# Antibody variants against an eL8/eL30/eS12/Gadd45 domain protein

The target was a ribosomal protein eL8/eL30/eS12/Gadd45 domain-containing protein from Bacillota.

Target sequence (residues cited without a prefix): MKSVLNLLGITRKAGKLTLGFTATSLAIKKGRILIVVMTKDSSPNTTEKIERLCKKYQVDIYYLFNQIELGRALGKSNLTVVGVASKEMASTIKKQILSARME

Starting antibody Fv (heavy chain H:, light chain L:, each numbered sequentially): VH: QVQLVQSGAEVKKPGASVKVSCKASGYTFTDDTMHWVRQAPGQGLEWMGYILVDYQWAKYNEKFRGKATMTSDTSASTAYMELSSLRSDDTAVYYCARKSDDVHGLDYWGQGTTVTVSS VL: DIVMTQSPSTLSASVGDRVTITCKASQDISNNLAWYQQKPGKAPKLLISDASKLQSGVPSRFSGSGSGTEFTLTISSLQPDDFATYFCQQYKQYPLTFGQGTKLEIK

Here is the predicted structure of the unmutated complex.
Amino acid sequence: MKSVLNLLGITRKAGKLTLGFTATSLAIKKGRILIVVMTKDSSPNTTEKIERLCKKYQVDIYYLFNQIELGRALGKSNLTVVGVASKEMASTIKKQILSARME
Amino acid sequence: QVQLVQSGAEVKKPGASVKVSCKASGYTFTDDTMHWVRQAPGQGLEWMGYILVDYQWAKYNEKFRGKATMTSDTSASTAYMELSSLRSDDTAVYYCARKSDDVHGLDYWGQGTTVTVSS
Amino acid sequence: DIVMTQSPSTLSASVGDRVTITCKASQDISNNLAWYQQKPGKAPKLLISDASKLQSGVPSRFSGSGSGTEFTLTISSLQPDDFATYFCQQYKQYPLTFGQGTKLEIK
């Protein structure tokens, strides 16, 4: 899973990562988000709102990390949700998630 | 006003499956989430997960992943939970319960469905 | 998982008594706590949300307090209808978890 954090960092540097609930929600509604990564310790209210948006706009959700891990990897004190706005990066990140879970 | 009516008690043998229904009335079914909670005999309550009934998408407590499958039929305002590969320790009362955005907590519960798994 | 621990497990009391039930969380849950009442053979009933907010239709003799890791449910003057099992439940994070229950019995 460290490689997933690294890929998210690269995605941010490319300007293709939304950070946090508000930015990610807005980008989902505009059809810009291919996948969402949400932390396992996100609050129920935040989780349910993002889940509904993702299902409405056919965006896959992956539950990884905690708020502190995700925040540190992306230059924040904590962070619960990010959205990937690049099809190529989304495909690469998804493949890495599935590969890591099989190990 | 809000009412959740569950299907009747079931007696099953180990290895079988069961599908419990939960029919909702008195509110807009697609506005809220439907949770499932179990209570084994003489035990406390365990949260099993919830379904976004409008999208047929479920989030599971990891303990019940692979055991439970939650679905819905919005045209019938009904949620379902199926338990597979039943074992004697799946014997419990299974509740559906609504969670709305207005109230933090499970504000309306079905009457419960007793599932008994005996050899 | 956040473990919710209730005390006492069983409480014997008489009509008119003031009773207090305690719930401890294994980590800070702020005010993300609900209390439920369950009578034998019945579904749980939501009494209190957000640690202290009474659900509509719940008698005012019920009150909740606490924040962080310690919470209490108080019944100021026990009525015959109040003999039941009480559960606390956290909703700070998934999975949602319940306390093991406190059985309130007639003395």

Every structure, and every gain, loss or lack of change described here, was computed rather than measured.

## Round 1: H:D54E + L:Y91E

With H:D54E + L:Y91E, predicted binding was stronger, and the variant became the incumbent. In CDR-H2, H:D54 had formed a salt bridge with R52, whereas the longer glutamate held no steady contact. Position L:91, in CDR-L3, only grazed P44 before and after. Elsewhere, H:T33 and L:Y94 gained packing against E48, which may have helped, but neither mutation could be credited alone.

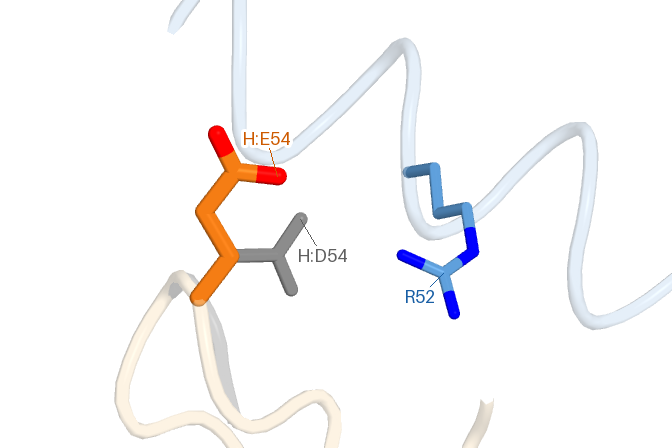
H:D54E beside R52, with the old side chain in gray, the new one in orange and the target in blue. Here and below, any dashes link polar atoms that lie close in one sampled model; the text follows the consensus of the predictions, so the two can differ.

## Round 2: H:Y50T + L:Y94S

H:Y50T + L:Y94S greatly reduced predicted binding, so the incumbent stayed. H:Y50 in CDR-H2 had hydrogen-bonded to E51, while L:Y94 in CDR-L3 had lain against P44, T47 and E48 and hydrogen-bonded to E48. The variant could not be placed reliably on the target. Threonine and serine keep a hydroxyl, but probably lacked the reach and packing surface of the tyrosines.

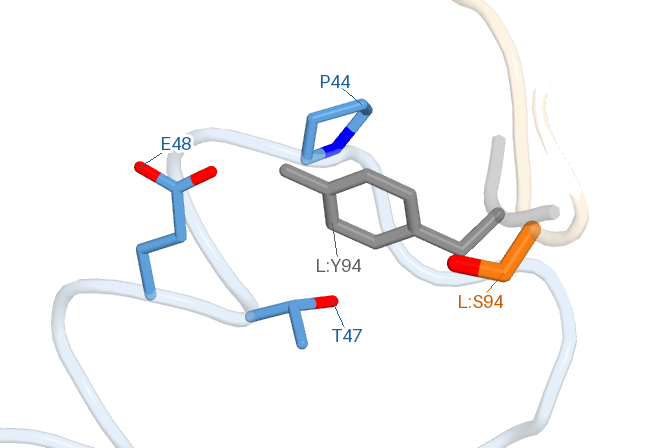
L:Y94S, laid onto the earlier design's pose, with P44, T47 and E48.

## Round 3: H:H104Y + L:Q93S

The pair H:H104Y + L:Q93S was predicted to destabilize the complex severely and was dropped. In the incumbent, H:H104 of CDR-H3 hydrogen-bonded to N45, and L:Q93 of CDR-L3 rested on the target's loop residue D41. No trustworthy arrangement emerged for the variant. Tyrosine may have been too bulky near N45, or serine too short to reach D41.

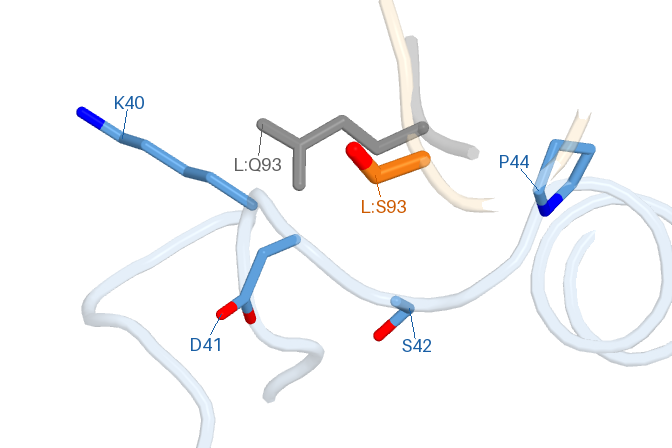
L:Q93S with K40, D41, S42 and P44.

## Round 4: H:L106F + L:E91Y + L:Y94H

H:L106F + L:E91Y + L:Y94H improved predicted binding, and all three were carried forward. Histidine at L:94 preserved the packing on P44 and T47 but gave up the tyrosine's packing and hydrogen bond with E48. The restored L:Y91 still only brushed P44, and H:106 in CDR-H3 had no lasting target contact as either residue. These contacts did not explain the gain.

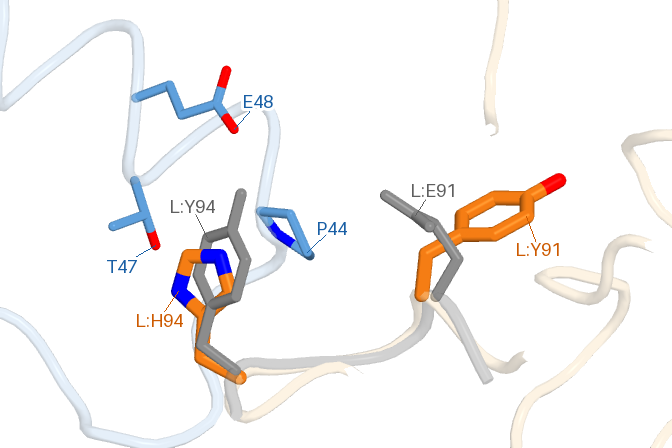
L:Y94H and L:E91Y with P44, T47 and E48.

## Round 5: H:G105A + H:D107P

H:G105A + H:D107P was predicted to stabilize the complex and gave the next incumbent. Neither CDR-H3 position engaged the target steadily, before or after. H:T33 gained a hydrogen bond to R52, while H:K99 lost its bond to N45. Alanine and proline both restrict backbone motion, so the benefit may have come from shaping the loop.

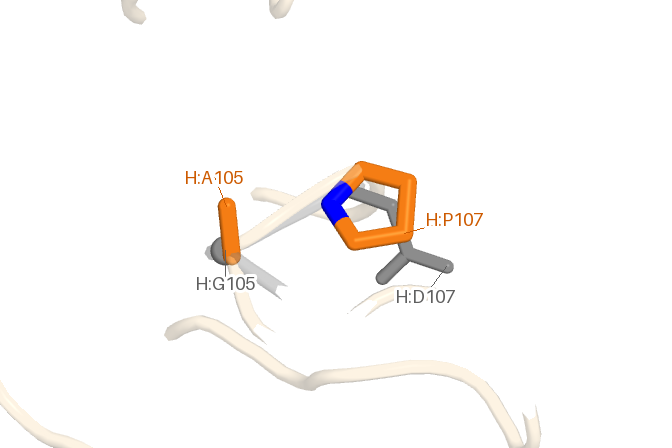
H:G105A and H:D107P, with no target residue near enough to be drawn.

## Round 6: H:Y50F

After H:Y50F, predicted binding was much weaker, and the tyrosine was retained. The mutation removed only the hydroxyl that had hydrogen-bonded to E51, yet the variant's position on the target became uncertain. This isolated change suggested that donating a hydrogen bond to the E51 carboxylate mattered, and that a ring alone was insufficient.

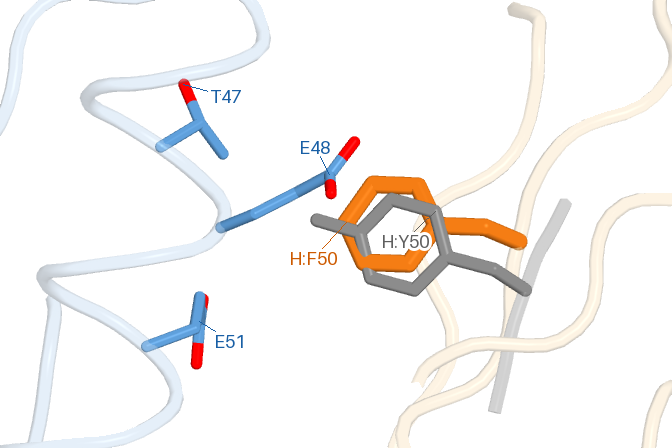
H:Y50F with T47, E48 and E51.

## Round 7: L:H94F

L:H94F reduced predicted binding and was not kept. Phenylalanine sat against P44 and T47 as histidine had, while H:H35 gained a hydrogen bond to E48 and L:L96 gained packing on P44. The contacts therefore offered no clear cause. A smaller, polar ring may be better suited to the neighborhood of T47 and the charged E48.

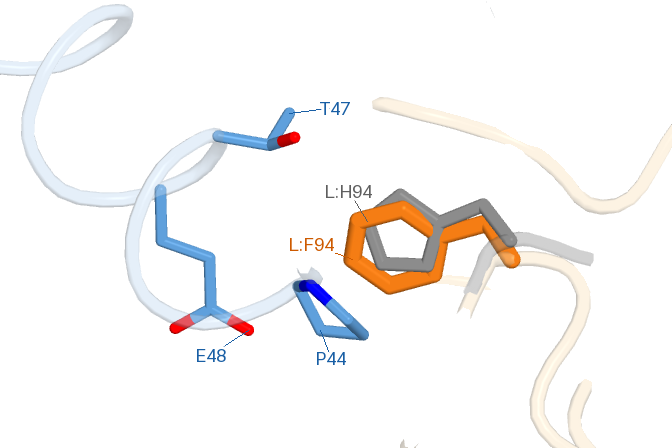
L:H94F with P44, T47 and E48.

## Round 8: H:W57F + H:H104N + L:K92Y

For H:W57F + H:H104N + L:K92Y, predicted binding was weaker, leaving the incumbent in place. Phenylalanine at H:57 in CDR-H2 still lay against E51 and K55, though with a smaller ring. Asparagine at H:104 kept the hydrogen bond to N45 but no longer packed against it. In CDR-L3, L:92 remained marginal, near S43 and P44, and its neighbor L:Q93 lost contact with D41. Thinner packing was a plausible cause, but could not be traced to one mutation.

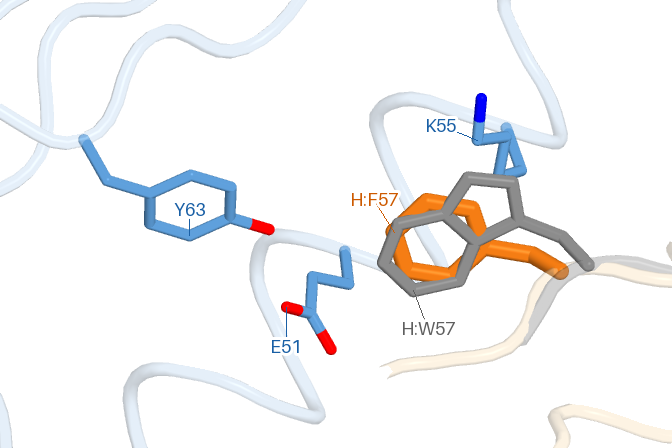
H:W57F with E51, K55 and Y63.

## Round 9: H:D31E + H:W57K

H:D31E + H:W57K sharply reduced predicted binding and was set aside. H:D31 in CDR-H1 had made a backbone hydrogen bond to R52, and H:W57 had covered E51 and K55. The variant had no dependable binding geometry. Replacing a broad ring with a positive charge near K55 may have been costly, although H:D31E could also have contributed.

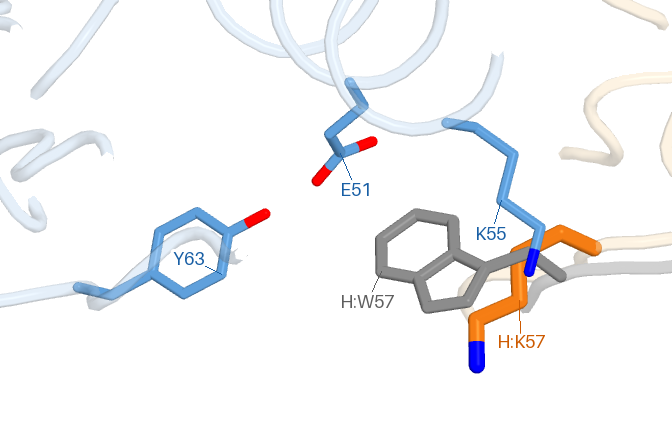
H:W57K with E51, K55 and Y63.

## Round 10: H:T33D

The mutation H:T33D was predicted to destabilize the complex, and the incumbent stood. This CDR-H1 threonine had packed against E48 and hydrogen-bonded to both E48 and R52. Aspartate formed a salt bridge with R52 but put negative charge beside E48, and a salt bridge that H:E54 made with R52 in the incumbent disappeared. Repulsion and lost packing probably outweighed the new attraction.

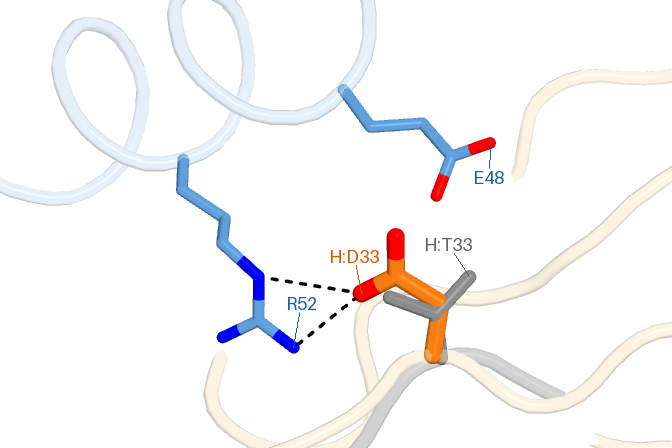
H:T33D with E48 and R52.

## Round 11: H:Y55V + H:W57Q + L:Q93L

With H:Y55V + H:W57Q + L:Q93L, predicted binding was far weaker, and none was adopted. Valine at H:55 in CDR-H2 still met K55 and K56, and leucine at L:93 still met D41. Glutamine at H:57 kept contact with K55 but lost E51, and H:T33 lost its hydrogen bond to R52. New contacts, including a salt bridge from H:E54 to K56 and a hydrogen bond from L:H94 to E48, did not compensate. The loss of aromatic surface along the helix may have dominated.

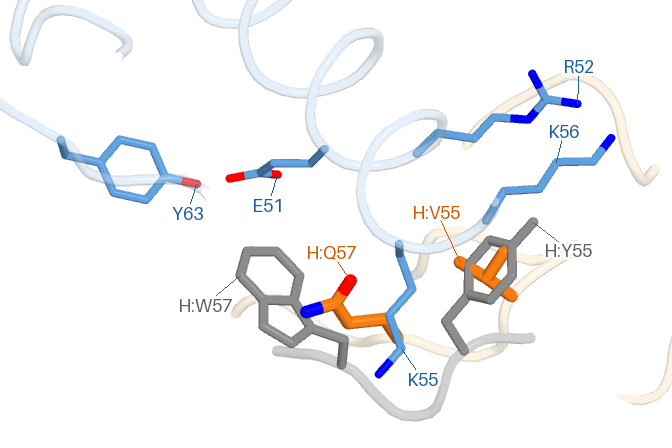
H:Y55V and H:W57Q with E51, R52, K55, K56 and Y63.

## Round 12: H:K59T

H:K59T was predicted to destabilize the complex greatly, so the lysine remained. Its salt bridge from CDR-H2 to E51 gave way to a glancing contact from the short, neutral threonine. R52 also lost its interactions with H:T33, H:L52 and H:E54. The charge pair thus appeared to help seat the neighboring residues on the helix.

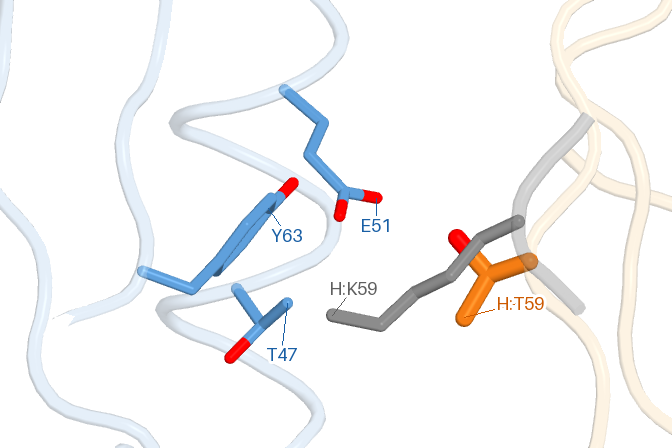
H:K59T with T47, E51 and Y63.

## Round 13: H:Y55F

Under H:Y55F, predicted binding was reduced, and the incumbent was kept. Both rings lay against K55 and K56, so the contacts did not account for the difference. The tyrosine hydroxyl may offer a more compatible polar edge near the lysines' charged tips.

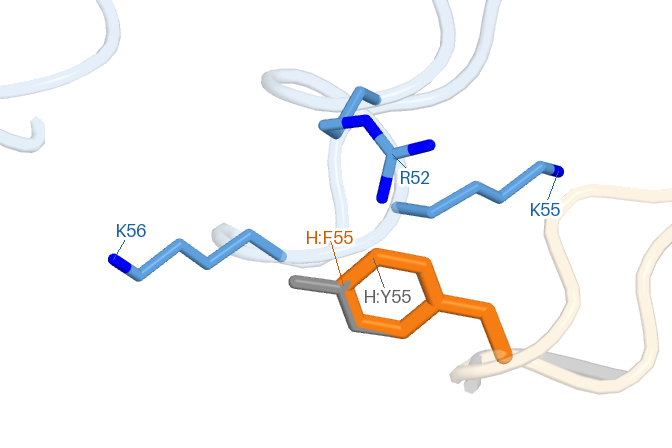
H:Y55F with R52, K55 and K56.

## Round 14: H:T33W

H:T33W made predicted binding weaker and was discarded. Tryptophan packed against E48 and R52 but lacked threonine's hydrogen bonds. H:D31 gained a salt bridge to R52 as H:E54 lost its own, and L:L96 gained packing on P44 while H:L52 lost packing on E51. Together with round 10, this suggested that a small, neutral, polar side chain suited the site between opposite charges.

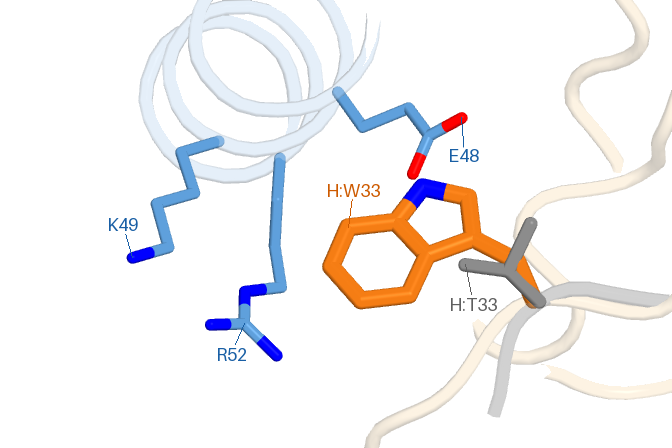
H:T33W with E48, K49 and R52.

## Round 15: H:D32Y

H:D32Y made predicted binding stronger and entered the incumbent. This CDR-H1 position only skimmed R52 as either residue. In CDR-H3, however, H:D102 gained a backbone hydrogen bond to N45, and H:H104 gained packing on P44 and a hydrogen bond to E48. R52 lost its hydrogen bond from H:T33 and its salt bridge with H:E54. The benefit seemed indirect, perhaps reflecting a closer fit of CDR-H3 at the start of the helix.

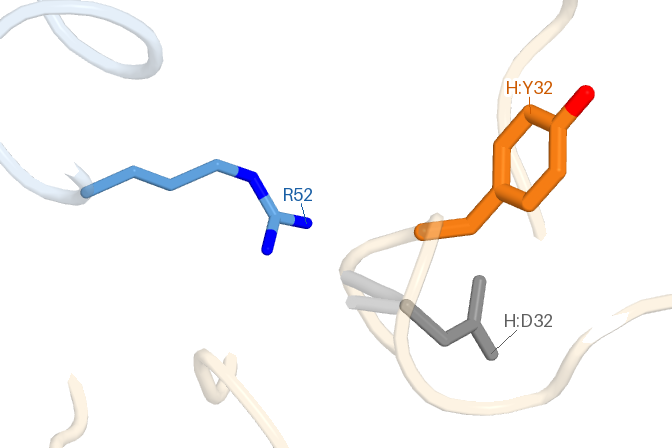
H:D32Y with R52.

## Round 16: H:Y50R + L:Y91F + L:K92E

H:Y50R + L:Y91F + L:K92E reduced predicted binding steeply, and the incumbent held. H:Y50 had hydrogen-bonded to E51, whereas L:Y91 had merely brushed P44, and L:K92 the stretch from S42 to P44. The variant's placement was unresolved. Arginine might complement E51 in charge yet miss tyrosine's geometry, consistent with round 6, though the light-chain mutations could have shared responsibility.

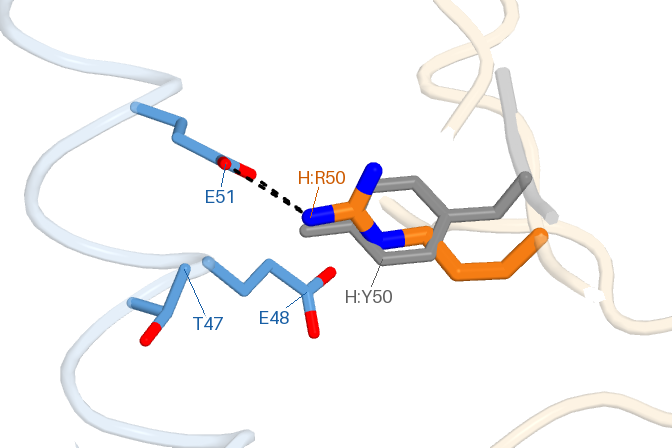
H:Y50R with T47, E48 and E51.

## The final design and what the target favors

The best design overall came from round 15: VH: QVQLVQSGAEVKKPGASVKVSCKASGYTFTDYTMHWVRQAPGQGLEWMGYILVEYQWAKYNEKFRGKATMTSDTSASTAYMELSSLRSDDTAVYYCARKSDDVHAFPYWGQGTTVTVSS VL: DIVMTQSPSTLSASVGDRVTITCKASQDISNNLAWYQQKPGKAPKLLISDASKLQSGVPSRFSGSGSGTEFTLTISSLQPDDFATYFCQQYKQHPLTFGQGTKLEIK

It differed from the start by H:D32Y + H:D54E + H:G105A + H:L106F + H:D107P + L:Y94H. Its predicted binding was far stronger, and its interface was modelled with confidence.

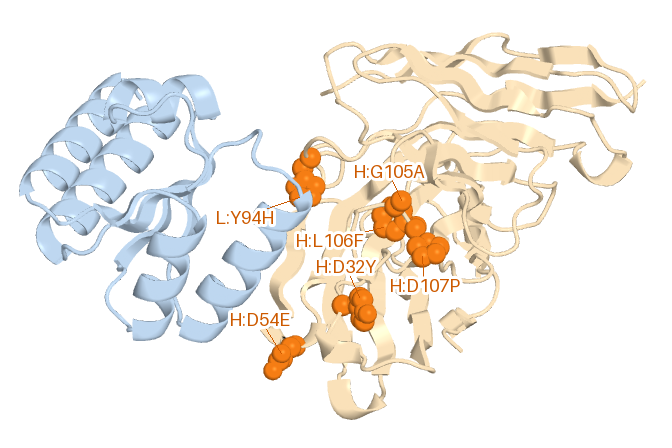
The whole final complex, with the target in pale blue, the binder in pale orange and side chains that differ from the start as orange spheres.

The predictions favored a binder that surrounds E51 with a tyrosine hydroxyl at H:50, a lysine at H:59, and packing from H:L52 and H:W57. Tyrosine was preferred at H:55, over K55 and K56, and a small, neutral, polar residue at H:33, beside E48. Near the start of the helix, H:H104 engaged P44, N45 and E48, the H:D102 backbone bond reached N45, L:H94 covered P44 and T47, and L:Q93 rested on D41. Support for H:W57, H:H104 and L:Q93 was less direct, because they changed only alongside other residues. Gains also came from mutations with little or no target contact, in CDR-H1 and CDR-H3.

The predictions argued against removing the polar partners of E51, replacing the polar rings at H:50, H:55 or L:94 with phenylalanine, shrinking the CDR-H2 aromatics, and placing bulk or negative charge at H:33.